# Nanobody mutations against an archaeal PqqD family protein

Target, a PqqD family protein from Archaea: MNPSECFPTRSPVEWHTIGETGPHPQIVGITGKQVIIVIEKQTRGFEGMVSKLFRAPRKLKRPLDDLNSLFWELMDGSRDLKTITKIMDSTFHERIAPVSDRLSASLVKFLELNLVVLLESEFDNSWDISSNAD

Starting nanobody, numbered sequentially along the chain: QVQLQESGGGLVQAGGSLRLSCAASGTILSIYLMGWYRQAPGKERELVASINSFGSTNYADSVKGRFTISRDNAKNTVYLQMNSLKPEDTAVYYCAVLVRRPDSPYTYKRYWGQGTQVTVSS

Predicted complex (target, then binder):
């Protein structure tokens, strides 16, 4: 199956938005704000030992730039990558050119970090993809 | 090819309990998510509960505190323990799984079971 026909969908990770609204399409749920992803990182040695002792998991914040923040918000499983590419192109124009190459590089990073999965069909709300501010 | 076999449905009185099981078989590389959906007559199919490969769960608000989802990764089987059943829980319950495609480490296909009837009498 061609990845452009798949539905990129955020994994059930913690995330929120900050700051001012940037460029974005007028789509319900799309804010154009900066995205911060919050993930629990496995630690080894002393740091891992301290975290277990106090029962506090270590969390790392991963801020996204404005291009990847909008990309992240668009990956709610309701639209395929081809559609996302058109939206990103129409929003950022030359800033994201060549759009297919830039989005592919970002998508590979999200996939490798287990932050996104590809679905063959639209997401059916089988897990929570919403921001923490929601 | 993936096949899902549901079991454990039936007729039960309000306040009773049932345990649903769903075993996935066939060519299975890995299962990202297993879940239960239900559809009552005249209503749309809705998520009841899901569990991912790391054990994280998601529940519909209407079943929180009453239903518990669990999975046995060695048997590729998902369970739904349904307690304190109410007449409004009456529906056909469907198992669904997201199975990794052999040609991609990141792409998943959804498979559905045939459904099992749960009827809760008042």
């Amino acid at each position: 199956m061609n990845p452009s026909e798949c539905f990129p969908t955020r994994s059930p990770v913690e995330w929120h938005t900050i700051g001012e609204t940037g460029p974005h399409p007028q789509i319900v749920g799309i804010t154009g704000k900066q995205v911060i992803i919050v993930i629990e990182k496995q630690t080894r040695g002393f740091e891992g030992m301290v975290s277990k002792l106090f029962r506090a998991p270590r969390k790392l914040k991963r801020p996204l730039d404005d291009l990847n923040s909008l990309f992240w918000e668009l990956m709610d499983g309701s639209r395929d990558l081809k559609t996302i590419t058109k939206i990103m192109d129409s929003t950022f124009h030359e800033r994201i050119a060549p759009v297919s190459d830039r989005l592919s590089a970002s998508l590979v990073k999200f996939l490798e970090l287990n932050l996104v999965v590809l679905l063959e069909s639209e997401f059916d709300n089988s897990w929570d993809i919403s921001s923490n501010a929601d | 090819q993936v096949q899902l076999q549901e079991s454990g449905g039936g007729l039960v009185q309000a306040g009773g309990s049932l345990r649903l099981s769903c075993a996935a078989s066939g060519t299975i590389l890995s299962i990202y998510l297993m879940g239960w959906y239900r559809q009552a007559p005249g209503k749309e199919r809705e998520l009841v509960a899901s569990i991912n490969s790391f054990g994280s769960t998601n529940y519909a608000d209407s079943v929180k505190g009453r239903f518990t989802i669990s999975r046995d990764n060695a048997k590729n089987t998902v369970y739904l323990q349904m307690n304190s059943l109410k007449p409004e829980d009456t529906a056909v319950y469907y198992c669904a799984v997201l199975v990794r495609r052999p040609d991609s480490p990141y792409t998943y296909k959804r498979y559905w079971g045939q459904g099992t009837q749960v009827t809760v009498s008042s």

All structures and binding outcomes here come from prediction, not measurement.

## 1. K109R

By the model's reckoning, the K109R candidate binds as well as the starting design, which remains the incumbent. In CDR3, K109 rests against target E120. Arginine keeps this contact and adds a salt bridge, which alone brings no evident gain.

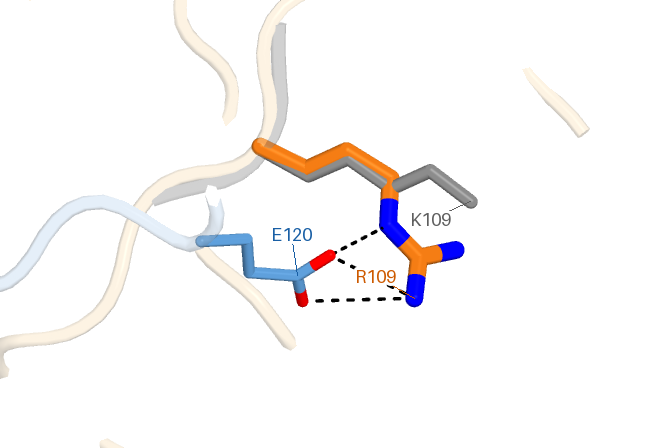
K109R beside target E120, with the old side chain gray, the new one orange and target residues blue. These views use one predicted model apiece and draw its polar contacts as dashes; the text goes by what most predictions agree on, which may be fewer bonds.

## 2. N58K

If N58K is introduced, predicted binding improves, and this candidate becomes the incumbent. In CDR2, N58 only grazes the target's N125–D128 loop. The longer lysine hydrogen-bonds to the N125 backbone and lies against W127, so its reach probably explains the gain.

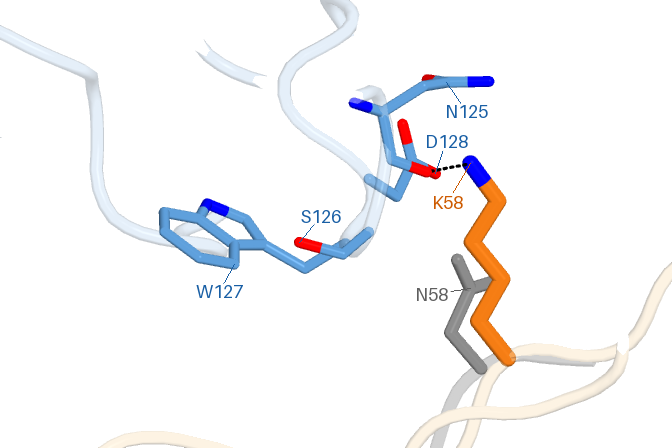
N58K beside target N125, S126, W127 and D128.

## 3. L98D

The L98D candidate falls far below the incumbent in predicted binding and is dropped. In CDR3, L98 sits against target L119 and W127. The aspartate variant cannot be placed reliably, so its contacts are unknown. Burying a charge against these hydrophobic side chains is the likely cost.

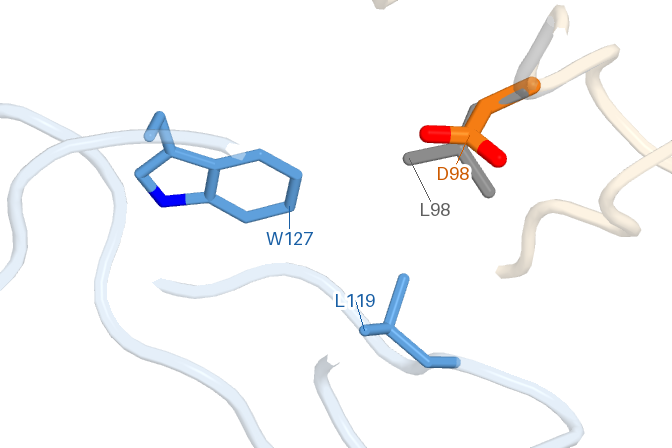
L98D, overlaid on the earlier design's pose, with target L119 and W127.

## 4. S56I and K109R

Against the incumbent, the candidate with S56I and K109R is predicted to bind more tightly, and both mutations are carried forward. In CDR2, S56 has no steady target contact, whereas isoleucine meets the ring of target P12. R109 again forms a salt bridge with target E120, while binder R110 loses its hydrogen bond to target S121. Since K109R alone was neutral, S56I probably contributes the gain, though it is not tested separately.

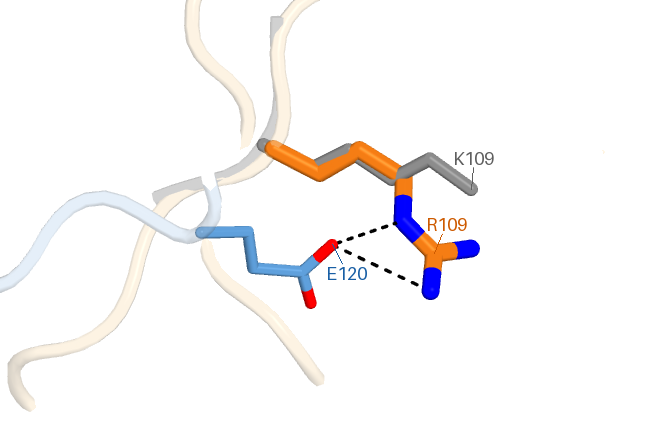
K109R beside target E120.

## 5. Y106H

The computed verdict on Y106H is essentially unchanged binding, so the incumbent stays. In CDR3, Y106 lies against the target's helical L111 and E112 and pairs backbone to backbone with L118. Histidine retains the pairing and the L111 contact. Its new hydrogen bond to the L111 backbone may offset losing both the E112 contact and binder I56's contact with target P12.

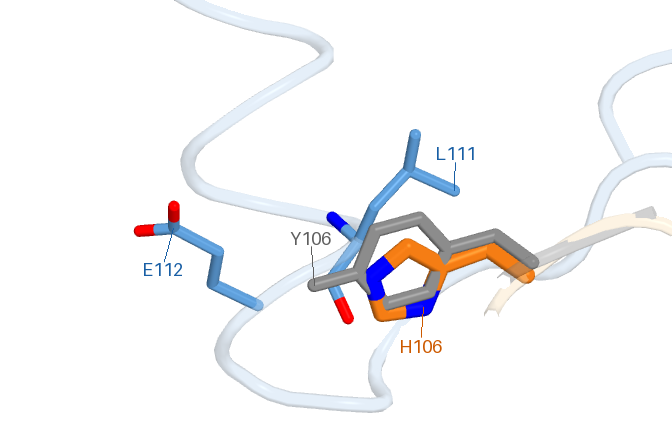
Y106H beside target L111 and E112.

## 6. R101L

The R101L candidate behaves in the model as the incumbent's equal and is not adopted. In CDR3, R101 contacts target E120 and forms a salt bridge with it, while leucine only brushes target M1 and E120. The bridge appears dispensable, perhaps because binder R109 also pairs with E120.

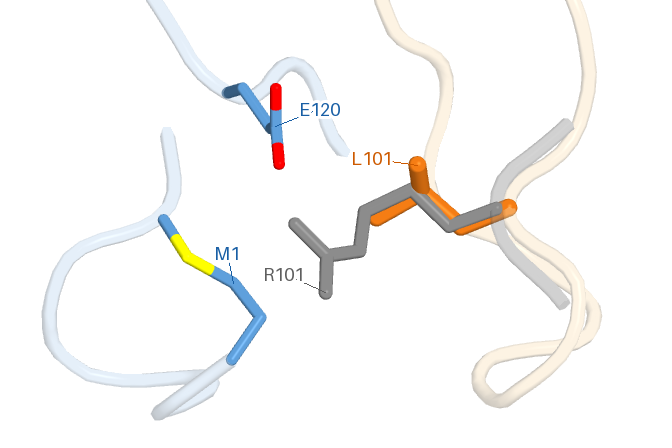
R101L beside target M1 and E120.

## 7. Y32I and R110K

By the model's reckoning, the candidate with Y32I and R110K binds more weakly than the incumbent, which stays. In CDR1, Y32 hydrogen-bonds to target S11 and rests against V117 and W127, but isoleucine merely grazes W127. In CDR3, K110 preserves the salt bridge to target D124. Binder T107 gains contact with target E120, and binder I56 loses target P12. Poorer packing at position 32 is a plausible cause, but neither mutation is isolated.

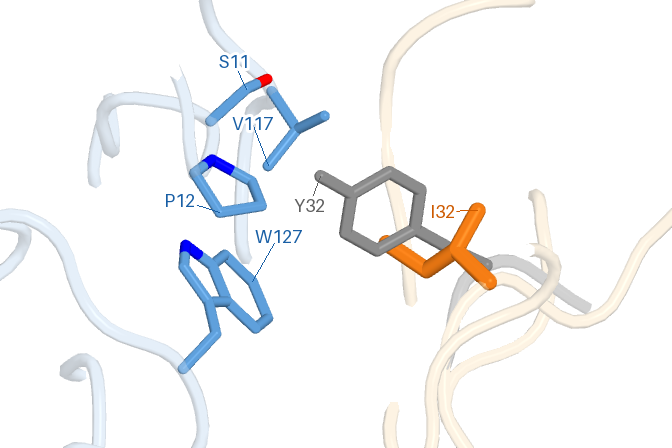
Y32I beside target S11, P12, V117 and W127.

## 8. N52L

With N52L introduced, predicted binding improves, giving a new incumbent. In CDR2, N52 hardly reaches target P12, whereas leucine nestles against both P12 and W127, probably joining them in a hydrophobic cluster. Binder L33, F54 and T107 gain contacts with target S126, P12 and E120, respectively. The improvement comes despite binder Y32 losing its hydrogen bond to target S11.

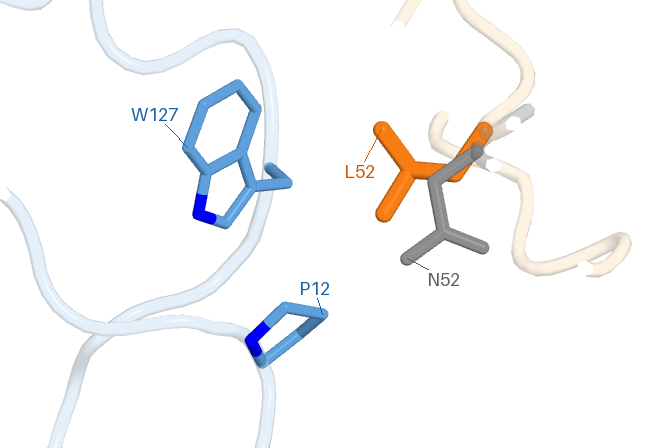
N52L beside target P12 and W127.

## 9. Y106V

The Y106V candidate underperforms the incumbent in predicted binding and is set aside. Valine keeps the contact with target L111 and the backbone pairing with L118 but no longer reaches E112. Binder S50 gains contact with target S126. Histidine also gave up E112, yet valine has neither its ring nor its side-chain hydrogen bond, which may explain the difference.

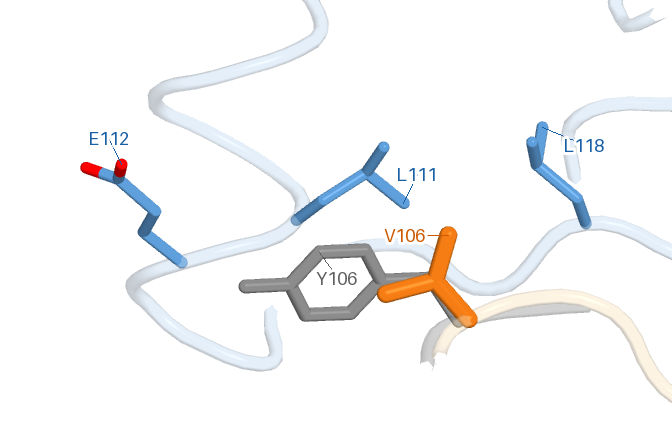
Y106V beside target L111, E112 and L118.

## 10. Y32K and T107N

Against the incumbent, the candidate with Y32K and T107N is predicted to bind far more weakly, and it is discarded. The binder adopts a different pose. K32 trades tyrosine's contacts with target V117 and W127 for a hydrogen bond to N114. In CDR3, N107 loses threonine's contact with target L118, stays against E120 and hydrogen-bonds to it. Polar bonds seem poor substitutes for the hydrophobic contacts, although the two mutations' effects cannot be separated.

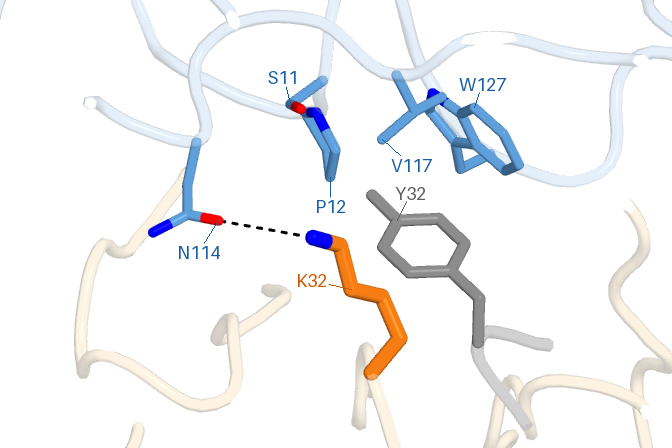
Y32K with target S11, P12, N114, V117 and W127.

## 11. L33M and L52W

The computed verdict on L33M with L52W is greatly reduced binding, and the incumbent stands. In CDR1, M33 keeps leucine's contact with target W127 but loses S126, while W52 still meets target P12 and W127. Binder Y32 shifts from target W127 to N114. Framework Y37 loses its contact and hydrogen bond with target D124, bonding to the S126 backbone instead. The bulky tryptophan may crowd the site, but L33M could also contribute.

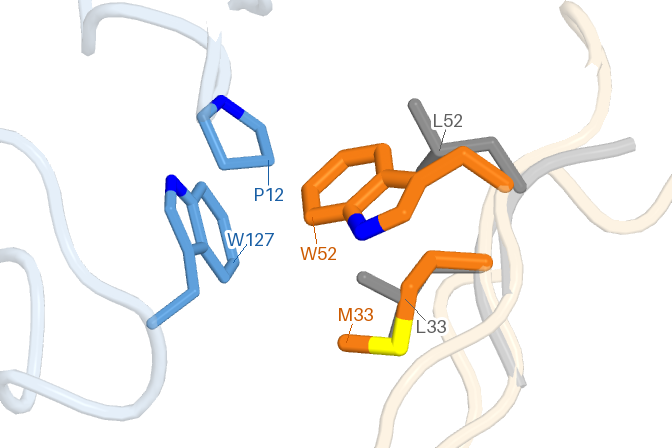
L52W and L33M with target P12 and W127, the old binder overlaid on the new pose.

## 12. Y106F

The Y106F candidate behaves in the model much like the incumbent, which is retained. Phenylalanine reproduces tyrosine's contacts with target L111 and E112 and its backbone pairing with L118, suggesting that the hydroxyl adds little.

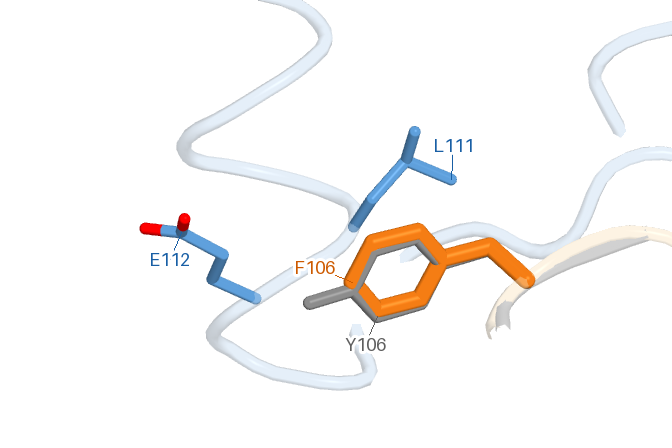
Y106F beside target L111 and E112.

## 13. Y32L

By the model's reckoning, the Y32L candidate binds as well as the incumbent, so tyrosine stays. Leucine maintains contact with target V117 and W127, which isoleucine and lysine did not in their double mutants. Hydrophobic shape and reach thus seem to matter more here than aromaticity.

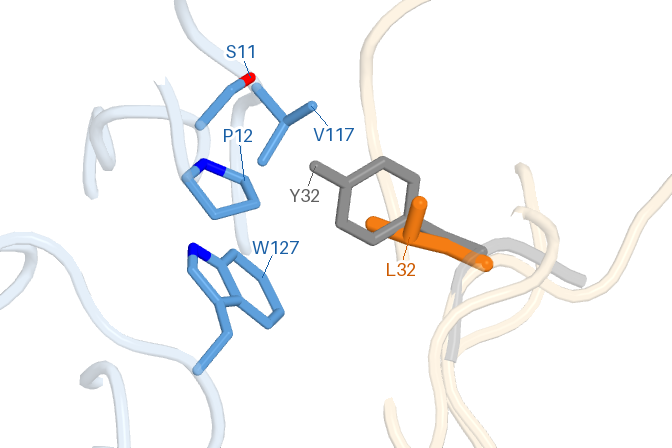
Y32L beside target S11, P12, V117 and W127.

## 14. T107W

If T107W is introduced, predicted binding weakens, so the incumbent is kept. Tryptophan retains threonine's contacts with target L118 and E120 and extends to M1, P3 and C6, while binder Y106 gains contact with target L118. However, binder Y108 loses its backbone hydrogen bond with target E120, and binder R110 its hydrogen bond to target S121. The large ring may disturb CDR3's alignment with the target strand.

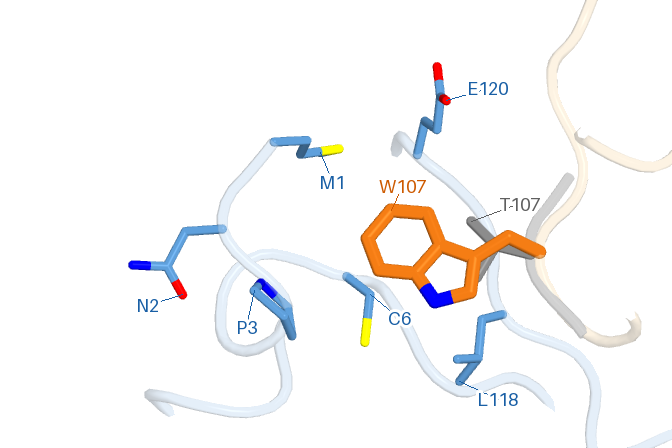
T107W beside target M1, N2, P3, C6, L118 and E120.

## 15. I56K

The I56K candidate matches the incumbent in predicted binding and is not carried forward. Lysine keeps isoleucine's contact with target P12 and adds a hydrogen bond to its backbone, while binder T107 loses contact with target E120. Lysine's aliphatic stem can evidently stand in for isoleucine.

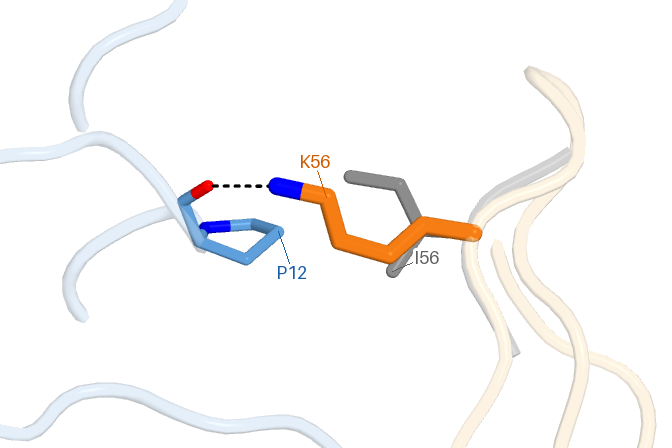
I56K beside target P12.

## Final design and target preferences

The best design is the candidate from trial 8, carrying N52L, S56I, N58K and K109R. It has a confidently modelled interface and is predicted to bind far better than the start.

Final sequence: QVQLQESGGGLVQAGGSLRLSCAASGTILSIYLMGWYRQAPGKERELVASILSFGITKYADSVKGRFTISRDNAKNTVYLQMNSLKPEDTAVYYCAVLVRRPDSPYTYRRYWGQGTQVTVSS

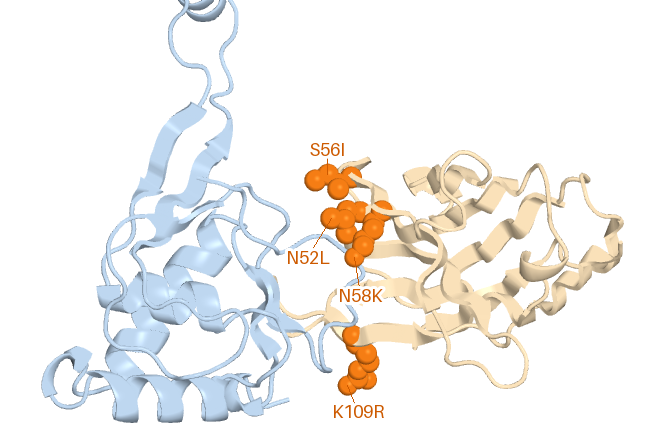
The final complex, with the target pale blue, the binder pale orange and side chains that differ from the start shown as orange spheres.

The predictions favor hydrophobic coverage of target W127 and its neighbors P12, V117 and L119. On the binder, this means tyrosine or leucine at 32 and leucine at 33, 52 and 98. Isoleucine or lysine at 56 joins F54 against target P12, and lysine at 58 reaches the target's N125 backbone.

They also favor preserving the backbone pairing of binder residues 106 and 108 with target L118 and E120, with a ring (tyrosine, phenylalanine or histidine) at 106 and a compact threonine at 107. Binder Y37 and R110 engage target D124, whereas individual salt bridges to target E120 appear optional.

The predictions disfavor aspartate at binder position 98, valine at 106 and tryptophan at 107. Isoleucine or lysine at 32 and tryptophan at 52 are also suspect, though each appears only alongside another mutation.